# Tuning a minibinder against SarZ

Near one end of SarZ, an HTH-type transcriptional regulator from Eubacteriales, a phenylalanine follows a tryptophan and offers its ring to several binder side chains at once. It belongs to a mostly helical site that mixes oily patches with acidic residues. Our 93-residue minibinder meets this site with four helices.

The target sequence: MEIEQRALINQDFKDITNNDLHVIEAIGIGEAKNMSAIAKELSVTMGTLTIAMNSLVKKGYVVRERGKADRRIVYISLSEKGRKAYRHHEQFHHEMIESIMNGLGDRETEALVQALMKLNLWFREKEAENSLK

The starting binder: SAILMAAIQRFLPKLMRATKRRLQPIYDRVVNGEAEGTDEERAAYARRLKRQMRALETGELDEEVLSYPVSEADARAGEDAVRRAVLHPAGLQ

Folding the sequences together gives this model.
């Protein structure tokens, strides 16, 4: 389903992709992060992240700055355009979740608990496998 | 892709919290005697709901929650809701 991507494109974000939004979410609107912190959050290699980040900088969503105290450190943050995309994405997720929930009866909501617990277990098992490496 | 899987993993707690919020009024109706059934049936239902809400809040494995009987139709609805939330276009497609 492409509804949210089309909505973002039709407003102010004509060149944004789903992967762009996921990286923007990981960067966040809080304190600036370095590349290794973002790569860890996304569970990707630095090479994969560099390609995605270069694209976001070129598109104007992301700003890279060297540290003032230690210029070897490169900090990543969202531009004003990136912050708008972040907030729109968060609002869309909230509205989507509410729409899904409003369509469920009580028993279906309990069934959703089981589906969520199974998915959560799957991710915990994947993390455990990665920790043994 | 790894970026997509990480995004799903980051989204999952939001969905779990929303589901817990949806269960709370059901639990409240049950404990206030506003649900169908005998006193014993309502007490059992309240215990089930409370356990489900705790599992959603903590994210910890609870095998009893996974074993509660669910009709095939309700199971399909629950799985479809997860699919729609996880694969919805703005975040995932």
């Amino acid at each position: 389903m492409e509804i949210e991507q089309r909505a973002l494109i039709n407003q102010d974000f004509k060149d944004i992709t789903n992967n762009d939004l996921h990286v923007i979410e990981a960067i966040g609107i809080g304190e600036a992060k370095n590349m290794s912190a973002i790569a860890k959050e996304l569970s990707v290699t630095m090479g994969t992240l560099t390609i995605a980040m270069n694209s976001l900088v070129k598109k104007g969503y992301v700003v890279r700055e060297r540290g003032k105290a230690d210029r070897r450190i490169v900090y990543i943050s969202l531009s004003e355009k990136g912050r708008k995309a972040y907030r729109h994405h968060e609002q869309f997720h909230h509205e989507m979740i509410e729409s899904i929930m409003n369509g469920l009866g009580d028993r279906e909501t309990e069934a959703l608990v089981q589906a969520l617990m199974k998915l959560n277990l799957w991710f915990r098992e994947k993390e455990a496998e990665n920790s043994l490496k | 892709s790894a970026i997509l899987m990480a995004a799903i993993q980051r989204f999952l707690p939001k969905l779990m919290r929303a589901t817990k919020r949806r269960l709370q009024p059901i639990y409240d109706r049950v404990v206030n005697g506003e649900a169908e059934g005998t006193d014993e049936e309502r007490a059992a239902y309240a215990r089930r709901l409370k356990r489900q809400m705790r599992a959603l809040e903590t994210g910890e494995l609870d095998e009893e929650v996974l074993s509660y009987p669910v009709s095939e139709a309700d199971a399909r609805a629950g799985e479809d809701a997860v699919r729609r939330a996880v694969l919805h276009p703005a975040g995932l497609q």

All structures and effects here come from a structural model, so they are plausible predictions that no experiment has checked. Each trial makes substitutions in the parent, the best binder so far. Substituted residues always belong to the binder, and SarZ residues are labelled as the target's.

## Trial 1: E60R/L66N

Q: Loop residue E60 grazes target M117 and R124, while the backbone of L66, in helix 3, hydrogen-bonds to target Q114. What does E60R/L66N do?

A: Predicted binding is essentially unchanged, and the parent stays. Both new residues only skim the target. The lost backbone bond seems either dispensable or compensated.

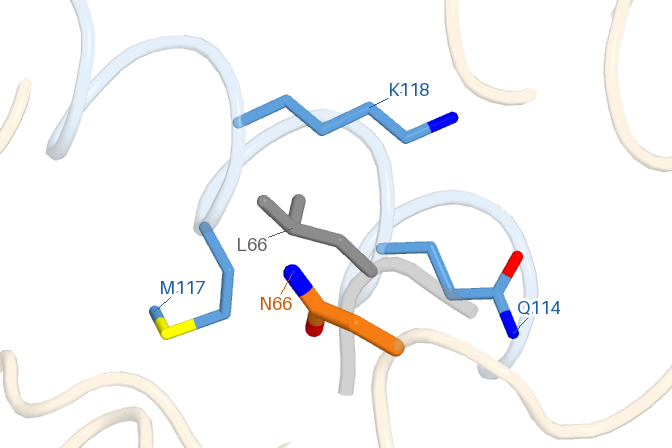
L66N beside target Q114, M117 and K118, with the old side chain gray, the new one orange and target residues blue. The close-ups each come from a single predicted structure, whose polar contacts are dashed; a bond that most other predictions lack is treated as absent in the text.

## Trial 2: L66W/E79R

Q: L66 has that backbone bond, and E79 in helix 4 hardly reaches target A115. How does L66W/E79R fare?

A: There is no clear predicted change, so neither is kept. W66 retains the bond and lies against target K118 and L121, but helix 1 loses some packing, which may cancel the benefit.

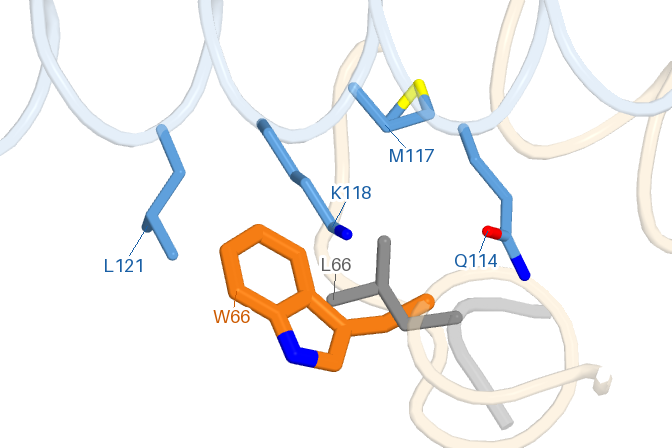
L66W with target Q114, M117, K118 and L121.

## Trial 3: L4F/A55N

Q: L4 in helix 1 brushes target H22, and A55 in helix 2 brushes target M117. What comes of enlarging both with L4F/A55N?

A: Predicted affinity is about the same, and the parent stands. N55 settles against target M117, while F4 remains peripheral despite its size.

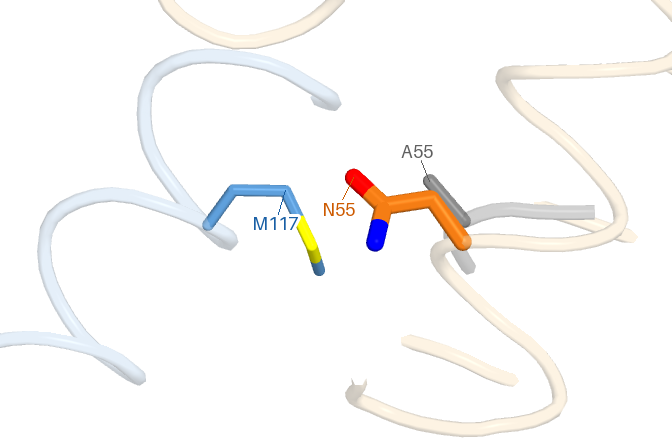
A55N next to target M117.

## Trial 4: Q9R/M16Q/I26H

Q: Along helix 1, Q9 touches target F123 and hydrogen-bonds to target E127, M16 meets target L116, M117 and N120, and I26 rests on target D106. What about Q9R/M16Q/I26H?

A: Predicted binding is improved, and this becomes the parent. R9 forms a salt bridge with target E127, while Q16 and H26 hydrogen-bond to target N120 and D106, respectively. Better-matched polar partners probably help, though no single substitution can take the credit.

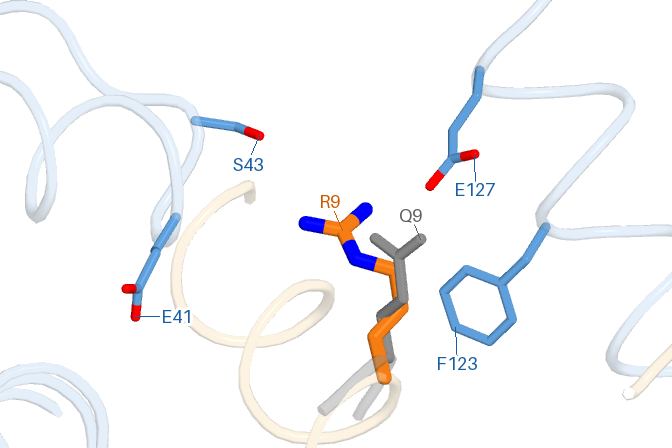
Q9R among target E41, S43, F123 and E127.

## Trial 5: R9E/R22E

Q: R9 pairs with target E127, and R22, also in helix 1, hydrogen-bonds to the backbone of target M101 and L104. What happens when R9E/R22E reverses both charges?

A: The result is a predicted loss, and the pair is dropped. E9 faces a like charge, and E22 cannot donate hydrogen bonds to backbone carbonyls. Either could be responsible.

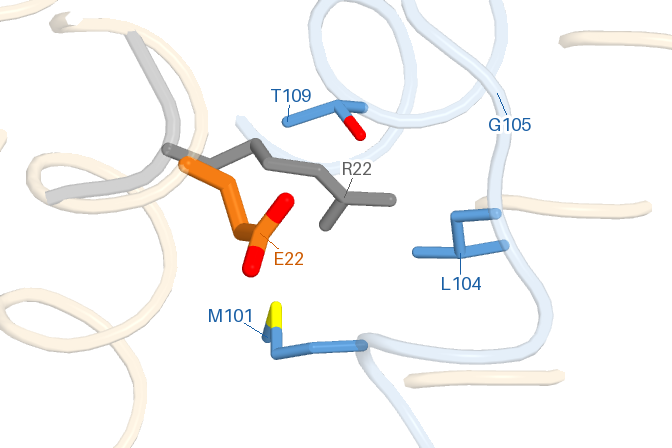
R22E with target M101, L104, G105 and T109.

## Trial 6: H26L/G78A

Q: H26 hydrogen-bonds to target D106, and G78 in helix 4 lightly meets target E108, A111, L112 and A115. What does H26L/G78A bring?

A: It is computed to be unfavorable and is set aside. L26 touches target D106 without bonding. A78 presses on target A111 and L112 while binder A81 and V82 lose contacts, suggesting little room for its methyl group.

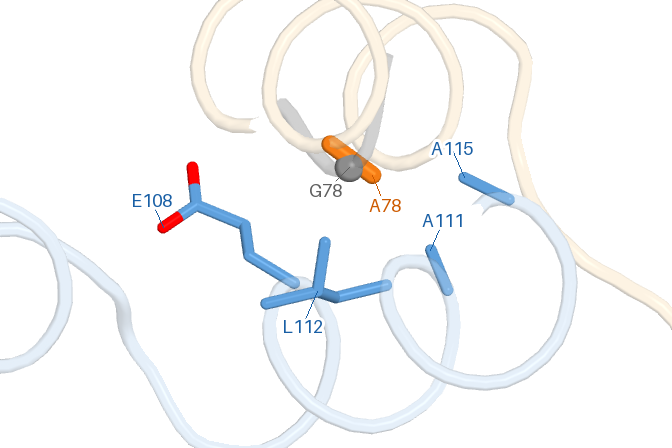
G78A facing target E108, A111, L112 and A115.

## Trial 7: L12K/L49F/L92I

Q: L12 in helix 1 lies on target L119, L49 in helix 2 grazes target E110, and L92 in the tail rests on target N18. How does L12K/L49F/L92I compare?

A: Predicted affinity is lower, so the parent remains. K12 hydrogen-bonds to target N120 as binder Q16 loses that bond, F49 contacts target E110, and I92 has no lasting partner. Placing a charge beside target L116 and L119 may be costly.

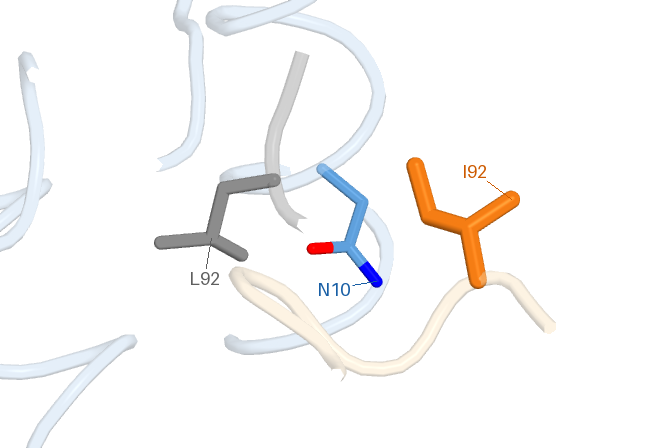
L92I with target N10, the old binder overlaid on the new pose.

## Trial 8: R9E/E60L

Q: R9 contacts target F123 and E127, whereas E60 only skims target M117 and R124. What follows from R9E/E60L?

A: A large predicted loss rules the pair out. L60 stays marginal, and E9 keeps the ring contact but loses the salt bridge, the likelier cause. The contacts do not explain why the drop exceeds that of trial 5.

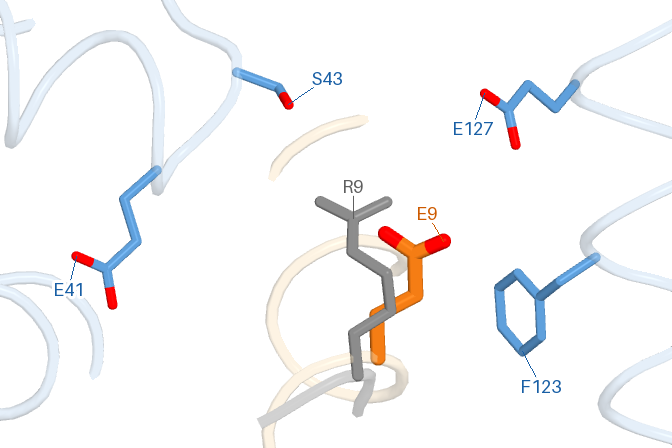
R9E among target E41, S43, F123 and E127.

## Trial 9: R22I/L66M/L92F

Q: R22 bonds to the target backbone, L66 now lies against target Q114, M117 and K118, and L92 meets target N18. What is the effect of R22I/L66M/L92F?

A: Predicted binding is sharply reduced, and nothing carries forward. M66 keeps the same partners, but F92 hardly reaches target N18. I22 touches target M101 without the backbone bonds, which an oily side chain cannot supply and whose loss probably matters.

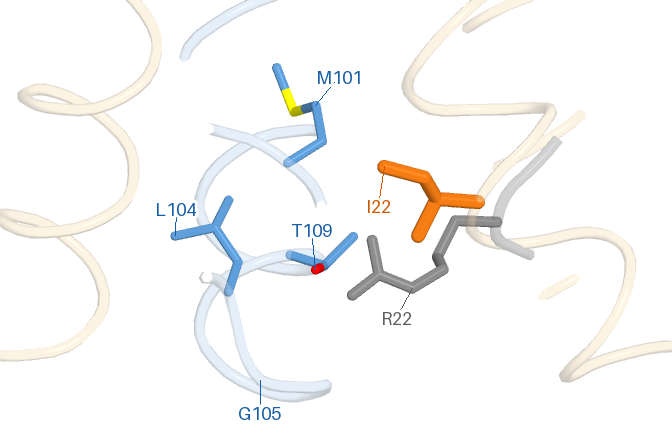
R22I with target M101, L104, G105 and T109.

## Trial 10: A18I/E60D/L92E

Q: A18 in helix 1 brushes target I97 and M101, E60 brushes target M117 and R124, and L92 sits on target N18. Where does A18I/E60D/L92E lead?

A: Predicted affinity is much lower, and the parent stays. I18 gains packing with target H94, I97 and M101, and D60 pairs with target R124. However, E92 disengages and binder F11 and T19 lose hydrophobic contacts, which may outweigh those additions.

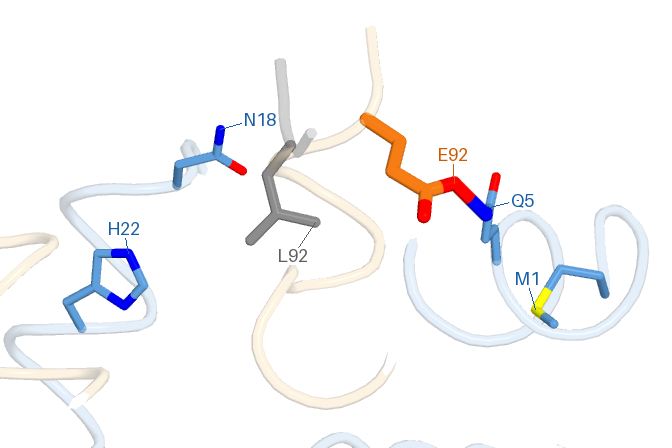
L92E with target M1, Q5, N18 and H22.

## Trial 11: Y68L/H88F

Q: The backbone of loop residue Y68 bonds to target Q114, and H88 in helix 4 nestles against target M1, F92 and M96. What does Y68L/H88F change?

A: The pair is computed to be unfavorable and is discarded. L68 preserves the backbone bond, but F88 keeps only target M96, so histidine may fit this spot better.

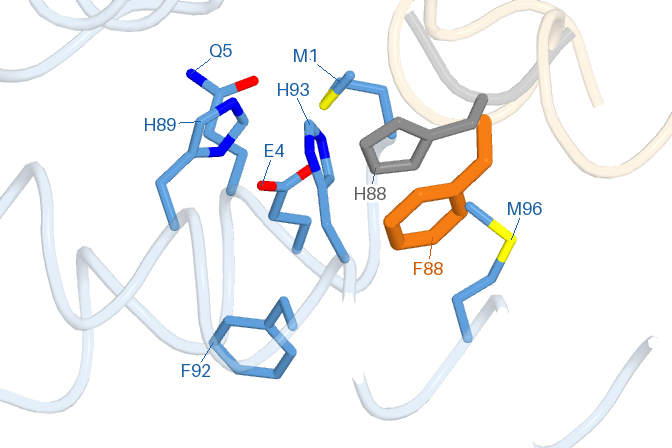
H88F with target residues including M1, F92, H93 and M96.

## Trial 12: D62I/Q93N

Q: Loop residue D62 grazes target M117, and terminal Q93 grazes target E2 and N18. How does D62I/Q93N do?

A: Predicted binding is about level, and the parent is retained. I62 has no stable contact, while N93 hydrogen-bonds to target N18. Bonds from a potentially mobile chain end may be worth little.

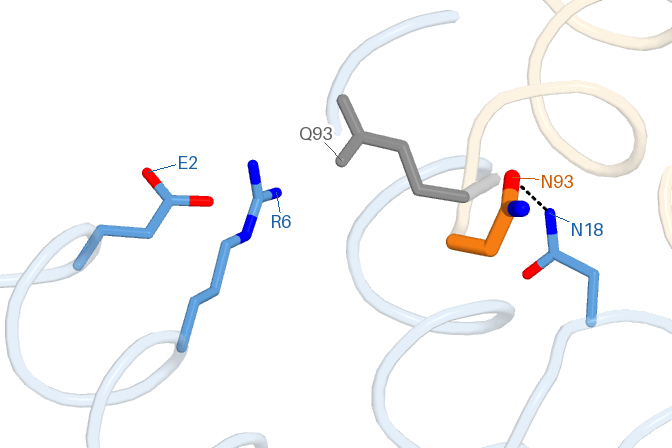
Q93N near target E2, R6 and N18.

## Trial 13: R22F/L92F

Q: R22 bonds to the backbone of target M101 and L104, and L92 touches target N18. What if R22F/L92F makes both aromatic?

A: The predicted loss is large, and both are rejected. F22 lies against target E98 and M101 without hydrogen bonds, and F92 merely skims target L21. Every replacement of binder R22 so far accompanies a loss, pointing to its backbone bonds, although none is tested alone.

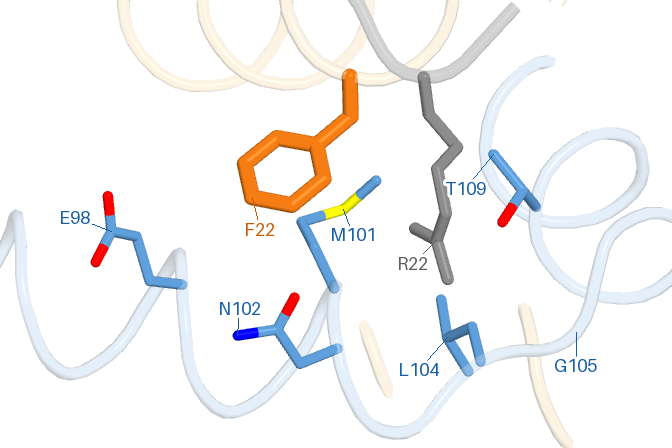
R22F with target residues including E98, M101 and L104.

## Trial 14: Q52E/V65Q

Q: Q52 in helix 2 hydrogen-bonds to target E110 and touches target V113. V65 in helix 3 meets target M117 and bonds through its backbone to target Q114. What does Q52E/V65Q do?

A: It is computed to be strongly unfavorable, leaving the parent in place. E52 trades a hydrogen bond for likely repulsion from target E110. Q65 keeps its backbone bond but gives up the methionine contact.

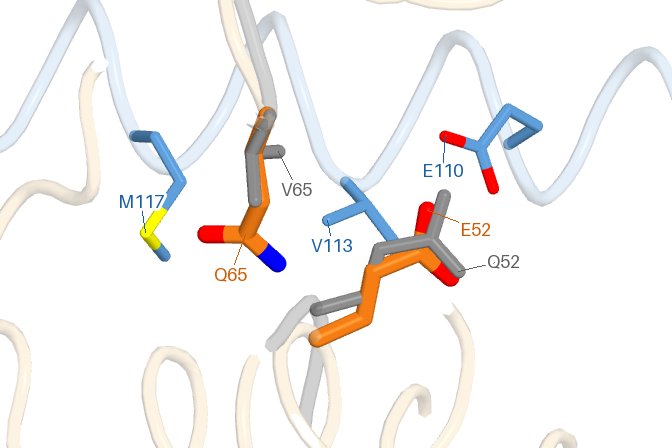
V65Q and Q52E with target E110, V113 and M117.

## Trial 15: T19A/Q52R

Q: T19 in helix 1 rests on target L112, and Q52 bonds to target E110. How does T19A/Q52R turn out?

A: Predicted binding is greatly reduced, so neither is adopted. The small A19 scarcely reaches the target. R52 touches target V113 but makes no salt bridge with target E110, suggesting that geometry matters here as well as charge.

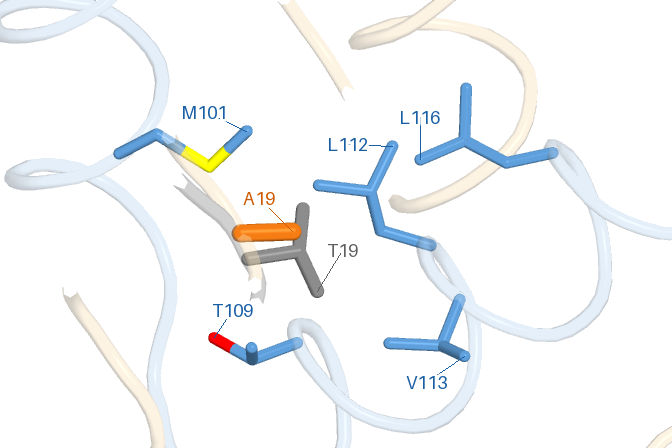
T19A with target M101, T109, L112, V113 and L116.

## Trial 16: I3V/I8L/A77H

Q: In helix 1, I3 contacts target N19, H22 and V44, and I8 contacts target F123. A77 in helix 4 meets target E108. What about I3V/I8L/A77H?

A: Predicted affinity is lower, and the parent holds. L8 keeps the ring contact and H77 adds a hydrogen bond to target E108. V3 only brushes target H22, making the shorter side chain a plausible cause.

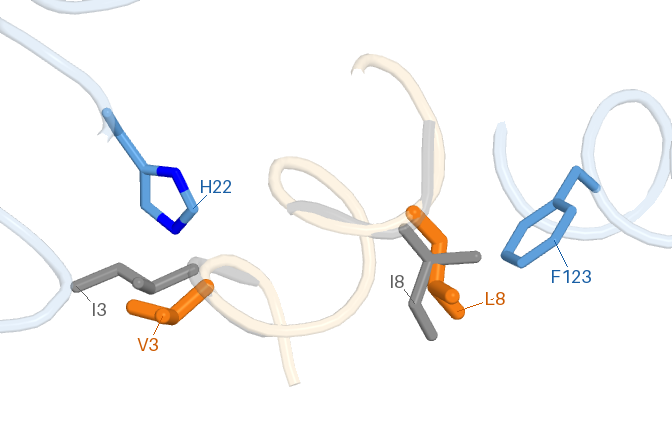
I3V and I8L with target H22 and F123, the old binder overlaid on the new pose.

## Trial 17: T19V/P89V

Q: T19 rests on target L112, and P89 in helix 4 grazes target H22. What comes of T19V/P89V?

A: This is a predicted gain, and it becomes the parent. V19 replaces a hydroxyl with a methyl and contacts the oily target M101 and L112. The V89 backbone hydrogen-bonds to target N18 and H22, perhaps because removing proline lets it adjust. Either substitution could contribute.

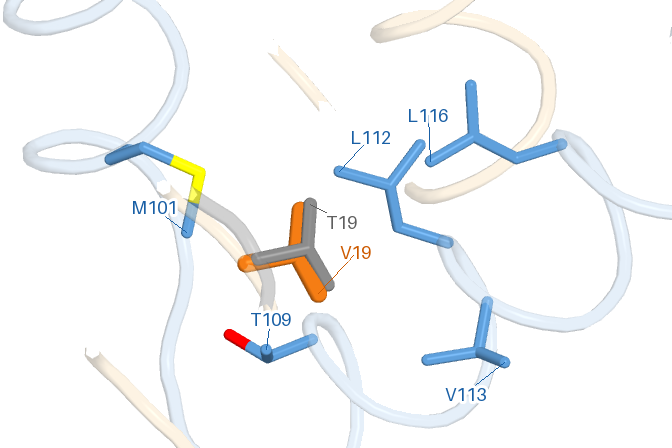
T19V with target M101, T109, L112, V113 and L116.

## Trial 18: V19T/H26R/T58N

Q: V19 contacts target M101 and L112, H26 bonds to target D106, and T58 in helix 2 has no regular target partner. How does V19T/H26R/T58N fare?

A: Predicted binding is roughly unchanged, so the parent stays. T19 loses target M101, R26 forms a salt bridge with target D106, and N58 remains unengaged. Perhaps the bridge offsets the lost packing, or perhaps binder V89 supplies most of the previous gain.

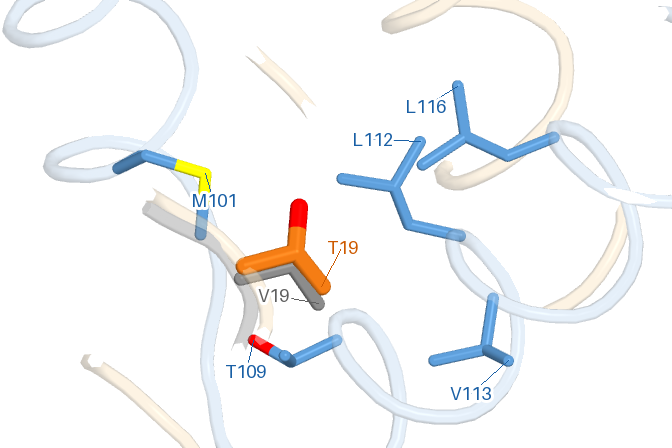
V19T with target M101, T109, L112, V113 and L116.

## Trial 19: A18L/L23Y/D74S

Q: In helix 1, A18 skims target I97 and M101, and L23 meets target T109. D74 in helix 4 pairs with target R107, close to target E108. What does A18L/L23Y/D74S do?

A: Predicted affinity is far lower, and the set is dropped. L18 reaches target H93, H94 and I97, and Y23 adds target V113, while S74 touches target E108 and loses the salt bridge. That loss may contribute, as may extra bulk shifting helix 1, whose early turns shed contacts.

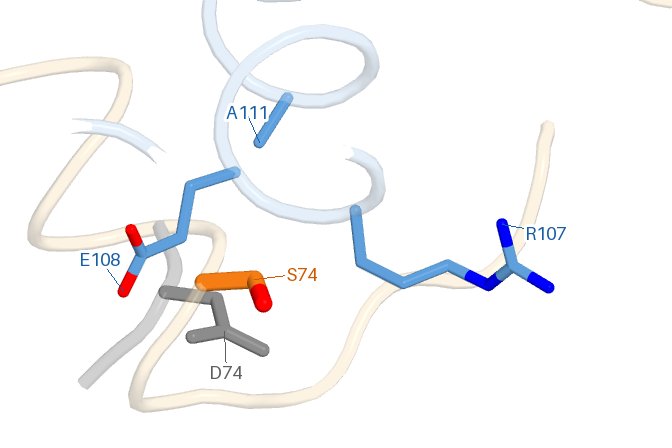
D74S beside target R107, E108 and A111.

## What SarZ wants from a binder

The best design comes from trial 17 and carries Q9R/M16Q/T19V/I26H/P89V. Its predicted binding is much improved over the start, and its interface is modelled with confidence.

The final binder: SAILMAAIRRFLPKLQRAVKRRLQPHYDRVVNGEAEGTDEERAAYARRLKRQMRALETGELDEEVLSYPVSEADARAGEDAVRRAVLHVAGLQ

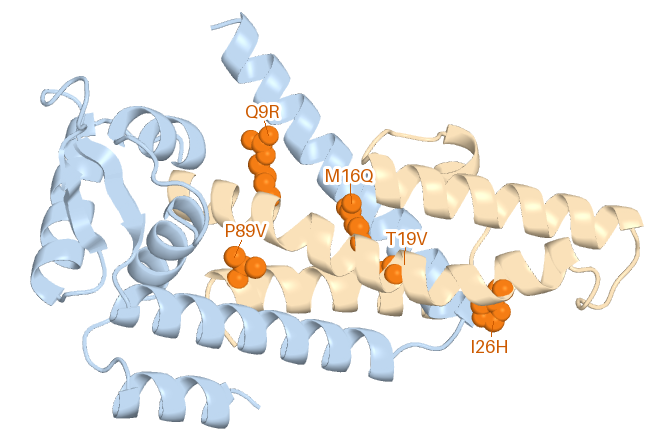
The final complex, with the target pale blue, the binder pale orange and side chains that differ from the start as orange spheres.

The predictions favor a hydrophobic stripe along binder helix 1. I3 lies against target H22, L42 and V44, and binder M5, I8 and L12 gather around target F123. Binder F11, L15 and V19 cover target I97, M101, L112 and L116. At binder position 19, valine or threonine looks preferable to alanine.

Around that stripe, the predictions favor well-placed polar groups: binder R22 for the backbone of target M101 and L104, binder Q16 and Q52 for target N120 and E110, and histidine or arginine at binder position 26 for target D106. Arginine is preferred to glutamate at binder position 9, although its salt bridge is absent from the final model. In helix 4, the favored arrangement has D74 facing target R107, H88 against target F92 and M96, and the V89 backbone bonded to target N18 and H22.

The predictions disfavor acids at binder positions 9, 22 and 52, and oily replacements for binder R22. Larger residues at binder position 18 and replacements of binder L92 also accompany predicted losses. Because substitutions always come in groups, these preferences are inferences, but they suggest that added packing seldom repays the loss of a well-placed polar bond.